# Fitting a helical minibinder to the sheet of a DUF4440 protein

A sheet that mixes aromatic, aliphatic and polar side chains poses an awkward problem: a binder has to cover the greasy patches without stripping water from polar groups that it cannot pair. The target here, a bacterial DUF4440 domain-containing protein, presented such a surface. All structures and binding effects below were inferred by computation, and none was measured.

Target sequence: METMRKLIICSILCLSWMGYAQTEVGNIQKEIDQTVWKPFINAFETLDGEALNATYANDVLRVTPDGIDTENAFKSKNLERFKKNKEDSVSISLDFWFDSRHTNATASYEVGFYRIGFTDKEGNTNFSHGQFHIVLKKIDGHWKITQDWDMAKINGQAITETDFAKQEPMQF

Starting minibinder, 73 residues: MFKEFAEEVAEDIRRYRAGEISMKEAKARIIDSLPDFLNRNQDFLLSLFPFEEKFFRLGARGKLDEILEFLSQ

Backbone model:
Amino acid sequence: METMRKLIICSILCLSWMGYAQTEVGNIQKEIDQTVWKPFINAFETLDGEALNATYANDVLRVTPDGIDTENAFKSKNLERFKKNKEDSVSISLDFWFDSRHTNATASYEVGFYRIGFTDKEGNTNFSHGQFHIVLKKIDGHWKITQDWDMAKINGQAITETDFAKQEPMQF
Amino acid sequence: MFKEFAEEVAEDIRRYRAGEISMKEAKARIIDSLPDFLNRNQDFLLSLFPFEEKFFRLGARGKLDEILEFLSQ
Repeated sequence: METMRKLIICSILCLSWMGYAQTEVGNIQKEIDQTVWKPFINAFETLDGEALNATYANDVLRVTPDGIDTENAFKSKNLERFKKNKEDSVSISLDFWFDSRHTNATASYEVGFYRIGFTDKEGNTNFSHGQFHIVLKKIDGHWKITQDWDMAKINGQAITETDFAKQEPMQF
Repeated sequence: MFKEFAEEVAEDIRRYRAGEISMKEAKARIIDSLPDFLNRNQDFLLSLFPFEEKFFRLGARGKLDEILEFLSQ
């Protein structure tokens, strides 16, 4: 009786802890969605380079097919490109979904697929596709992107609309 | 988990030292080999991202010998 009661109590405590941990992860991911990803998409779609750069930490590892930027050069490029897009009457759409998200109280590693649409002044749209590996950290109470790596190819194969179509884009 | 990745990186460095590819091409190939490895090991990404950061920062500096040493640990 006492041995069985101890086993039952231990099982209940373990199940309760597992449920609490999943709820906390879900709440953290909702916080990241509202404070990082929603502003991130909105900044792209309103061509607001300052708002886009505000989603990043001060020290960021930025990796693209063009190389590795450890000097925040990408932040000035964000401002310059969005200024150019405004001058040329180009609009941008950004859609993405998460392949996986790995989150704890201090960090989140987020893997997903994106599609960027560029619509010129004549209304012609061209799309670019890729995968992202993004690390966020909680810094001074705020979630910020500390590592942002995007790629256009996996294993030598270009990422396409067929790859992107595998899931519905996130809605924030 | 790192053995196949380390072997691919070592081959790219060997090709650079042999004059078969440029430093720029060796860096690009080394950076391009990591996504397939990480995409196959997504359950470990929270434990792996410090390694990923160090790997990229060494690559940015062109420290190919330090990359080989790092991968052997």

The binder met the sheet with helices 2 and 3. Helix 2 lay against target W149, M151 and H133, while helix 3 ran from target H102 past Y109 to L61 and I68. Each design was made from, and compared with, the best one so far, called the reference.

## Helix 3 across the sheet

Binding was evaluated for D43→Y, which was predicted to hurt it severely. Binder D43, early in helix 3, had only grazed target H102, and with tyrosine there the binder could not be placed reliably. The ring may have been too bulky, or the aspartate may have stabilized the start of the helix, but the contacts could not settle the cause. The starting design remained the reference.

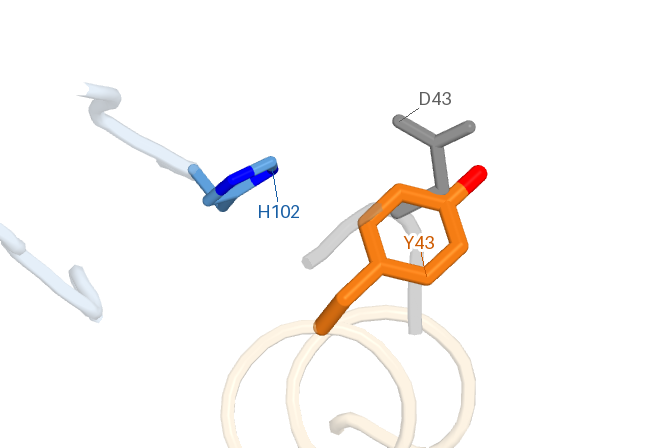
D43→Y near target H102, with the variant laid onto the earlier pose, the old side chain gray, the new one orange and the target residue blue. Here and below, any dashes link polar atoms that lie close in one sampled model; the text goes by what most predictions agree on, which may be fewer bonds.

In our computational screen, F49→I was predicted to strengthen binding. In the middle of helix 3, the phenylalanine had rested against target A107, Y109, V135 and K137. Isoleucine kept only Y109 and V135, while binder E53 gained a salt bridge to target K137 and binder E52 lost its packing against target W149. The smaller hydrophobe may have freed the lysine to pair with a charge while still covering the nonpolar patch. This design became the reference.

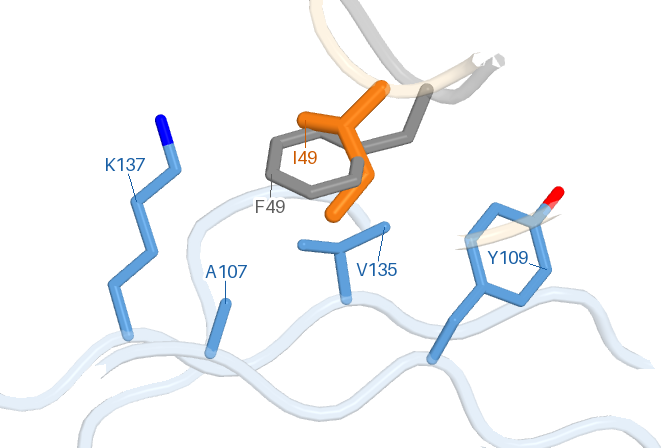
F49→I among target A107, Y109, V135 and K137.

Consider G59→L, which improved modelled binding. The glycine, late in helix 3, had scarcely reached target I68, whereas leucine packed against it. Burial of aliphatic surface was a plausible reason, as was leucine's greater preference for a helix. The substitution was carried forward with F49→I.

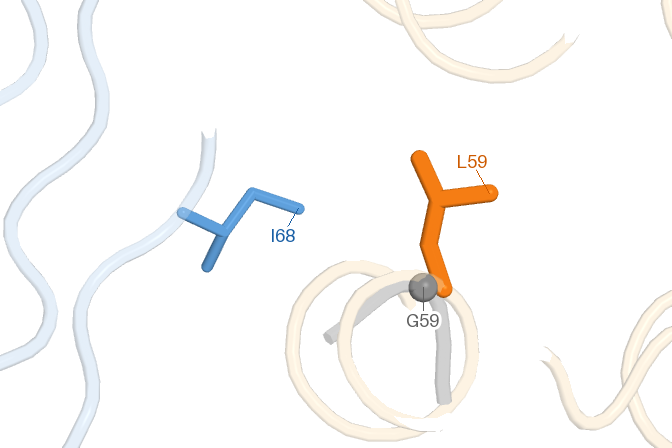
G59→L beside target I68.

Variant A60→L, assessed against the target, showed essentially no change in predicted affinity. Binder A60 already touched target I68, and leucine extended the contact to target T70. The extra reach apparently added little, and the reference kept alanine.

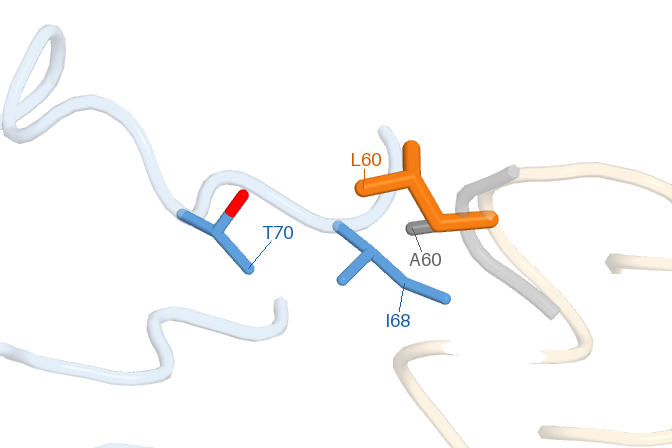
A60→L with target I68 and T70.

## The patches around target H102 and I68

The L45→P variant was predicted to bind about as well as the reference. Binder L45 had lain against target H102 and Y109, which proline only brushed. Elsewhere, binder I31 and F44 picked up target G67 and S100 respectively, binder L38 and N39 lost target H133, and the hydrogen bond from binder D36 moved to the backbone of target N155. Proline usually disrupts a helix, but may have been tolerated this near the start of helix 3, with gains offsetting losses. It was not retained.

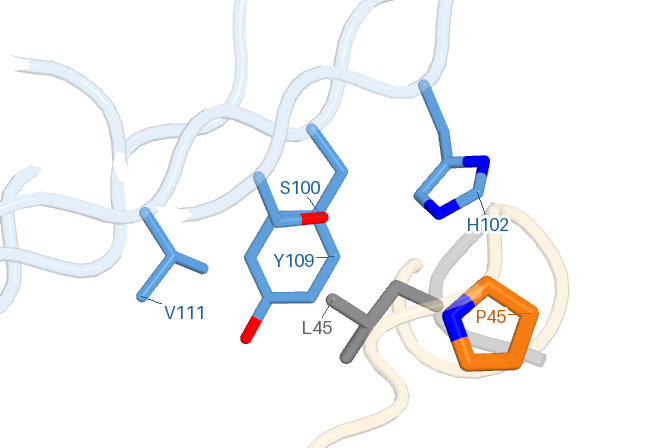
L45→P with target S100, H102, Y109 and V111.

The entry for L46→Y showed no appreciable change from the reference in computed binding. In the reference, this helix 3 leucine touched target H102, T103, N104 and A107. Tyrosine gave up T103 and added a hydrogen bond to N104, while binder I31 and F56 gained contact with target G67 and Q147 respectively. The new bond may have done little more than replace bonds to water. Leucine stayed.

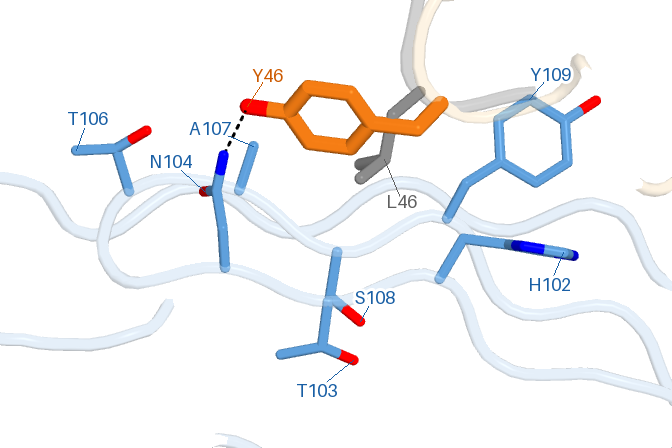
L46→Y with target H102, T103, N104 and A107.

Binding was evaluated for L59→R, which weakened it sharply in the prediction. Arginine still lay against target I68, and binder F56 gained contact with target Q147, so the contacts alone did not explain the drop. One possible cause was the cost of holding a charge beside a nonpolar surface, which neither glycine nor leucine had to pay. The reference kept L59.

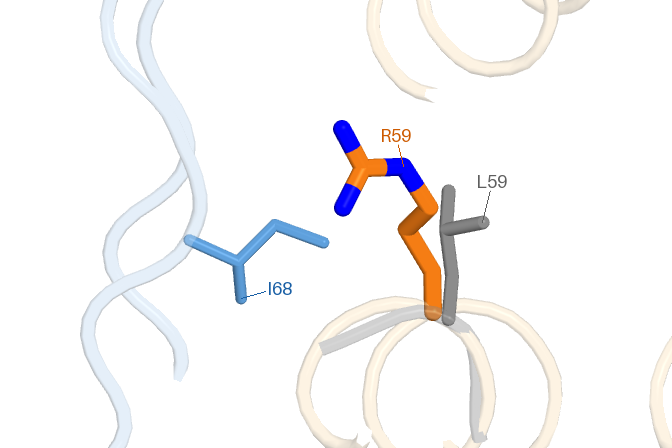
L59→R beside target I68.

In the screen, L45→A was predicted to weaken binding. Alanine still met target H102 and Y109, and binder F56 gained contact with target Q147. Lost bulk was an incomplete explanation, because proline had touched the same patch more lightly without a penalty. The contacts left that difference unresolved, and L45 was kept.

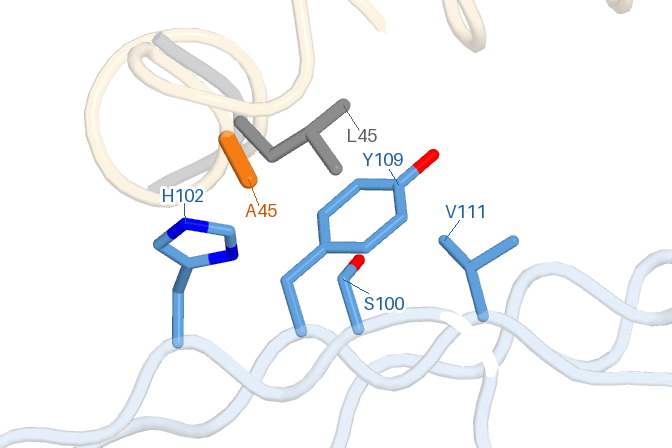
L45→A with target S100, H102, Y109 and V111.

Consider A60→Y, which left expected binding about where it was. Tyrosine preserved alanine's contact with target I68, reached target T70 and formed a hydrogen bond to target E71. As with leucine at this position, there was room for a larger side chain but no evident reward. Alanine was again retained.

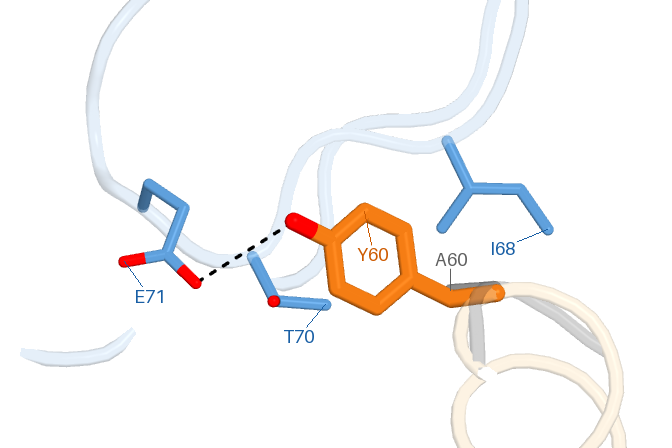
A60→Y with target I68, T70 and E71.

## Target W149 and the surrounding strands

Variant P35→G, assessed against the target, gave a gain in predicted affinity. This helix 2 proline had packed against target W149 and M151, whereas glycine only skimmed those residues and target H133. The neighboring binder D36 shifted its hydrogen bond onto the backbone of target N155. Since direct packing decreased, the benefit may have come from releasing proline's constraint on the backbone and letting the helix settle differently. The substitution joined F49→I/G59→L in the reference.

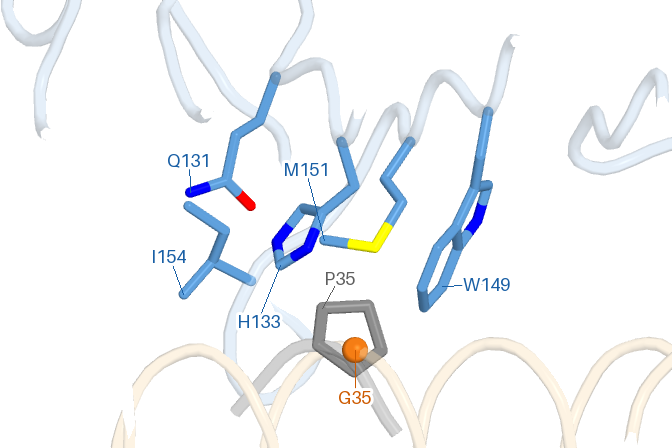
P35→G with target Q131, H133, W149, M151 and I154.

The E52→A variant was expected to bind the target about equally well. The helix 3 glutamate had hydrogen-bonded to target Y109 and Q147 and leaned on the Y109 side chain. Alanine hardly reached Q147, and binder L38 lost contact with target H133. Those hydrogen bonds may only just have repaid the cost of removing water from a carboxylate. The reference kept E52.

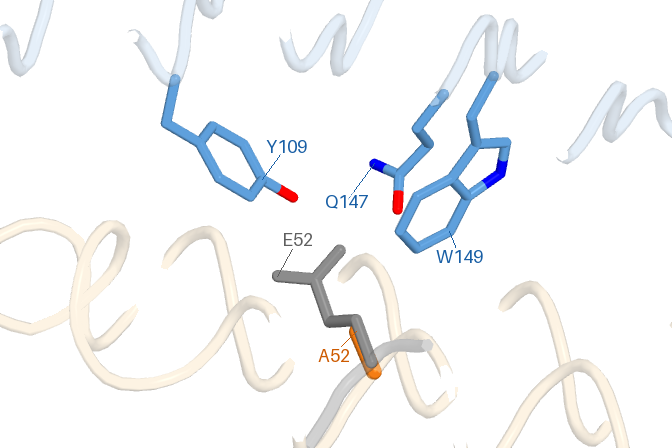
E52→A with target Y109, Q147 and W149.

The entry for F56→E showed computed binding roughly level with the reference. From helix 3, the phenylalanine had nestled among target L61, V63, I68 and W149, while glutamate made only glancing contact with these and with target Q147. Trading an aromatic ring for a charge in such a greasy place would ordinarily be costly, and the contacts did not explain the tolerance. The substitution was not carried forward.

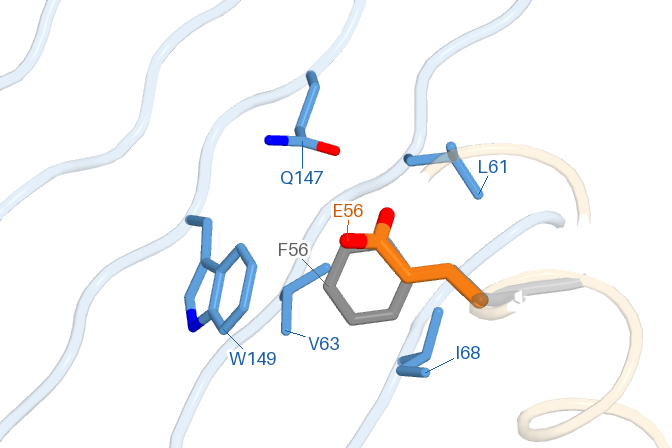
F56→E among target L61, V63, I68, Q147 and W149.

Binding was evaluated for E53→D, which neither helped nor hurt appreciably in the model. The shorter acid on helix 3 still touched target L61 but lost the salt bridge to target K137. This suggested that the bridge contributed little, and cast doubt on it as the reason for the earlier gain from F49→I. Glutamate stayed.

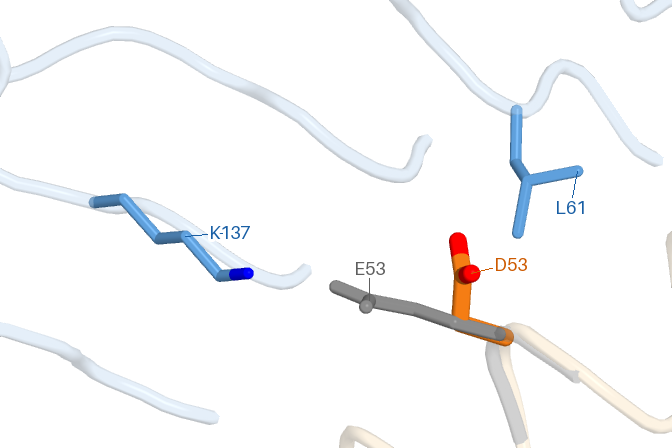
E53→D with target L61 and K137.

In our screen, N39→R was predicted to leave binding about the same. At the end of helix 2, asparagine had hydrogen-bonded to target Q131 and H133. Arginine kept the bond to Q131, lost the one to H133 and lay against target I154, while binder D36 lost both its hydrogen bond and its packing with target N155. The exchange appeared to balance out, and N39 was retained.

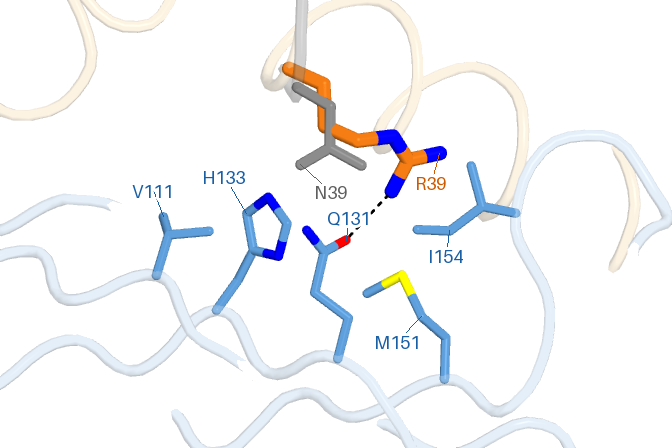
N39→R with target Q131, H133 and I154.

Consider F56→L, which made little difference to predicted binding. Leucine held on to target L61 and V63 but lost the ring's contacts with target I68 and W149, and binder E52 regained its packing against W149. Together with the glutamate variant, this suggested that position 56 depended less on an aromatic ring than its surroundings implied. The reference was unchanged.

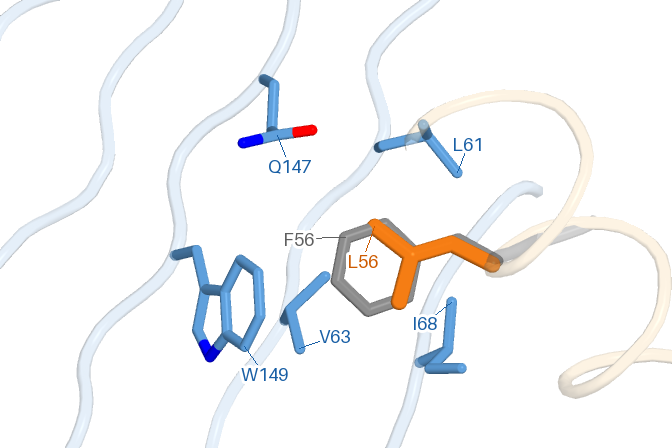
F56→L among target L61, V63, I68, Q147 and W149.

## The interface as a whole

The best design in the series was P35→G/F49→I/G59→L. It ranked far above the start in predicted binding, and its interface was modelled with confidence.

Final sequence: MFKEFAEEVAEDIRRYRAGEISMKEAKARIIDSLGDFLNRNQDFLLSLIPFEEKFFRLLARGKLDEILEFLSQ

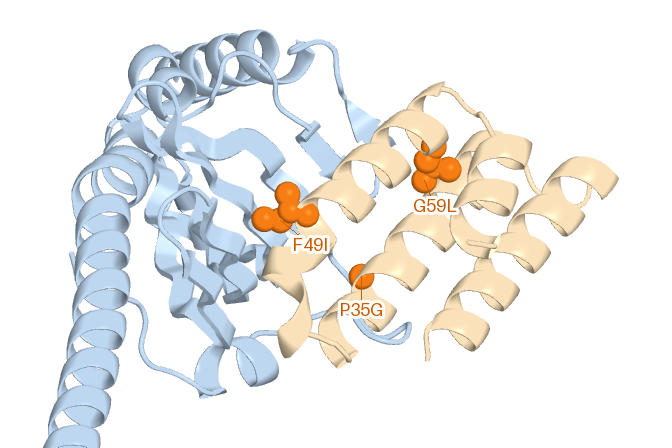
The final complex, with the target pale blue, the binder pale orange and the substitutions P35→G/F49→I/G59→L as orange spheres.

The predictions favored aliphatic side chains at two places on binder helix 3: isoleucine over phenylalanine at 49, facing target Y109 and V135, and leucine at 59, facing target I68. On helix 2 they favored glycine over proline at 35, despite its lighter contact. Binder I31, L34 and L38 covered target W149, binder Q42 hydrogen-bonded to target S100 and H102, and binder R57 paired with target D59, although none of these positions was varied.

The predictions disfavored tyrosine at binder position 43 and arginine at 59 most strongly, and also alanine at 45, where leucine and proline performed alike. Binder positions 39, 46, 52, 53, 56 and 60 accepted the substitutions tried, each on its own, without clear gain or loss. Overall, the models favored well-sized hydrophobic residues on the target's nonpolar patches and a less constrained backbone near target W149, and gave little reward for extra hydrogen bonds or bulk at positions 46 and 60.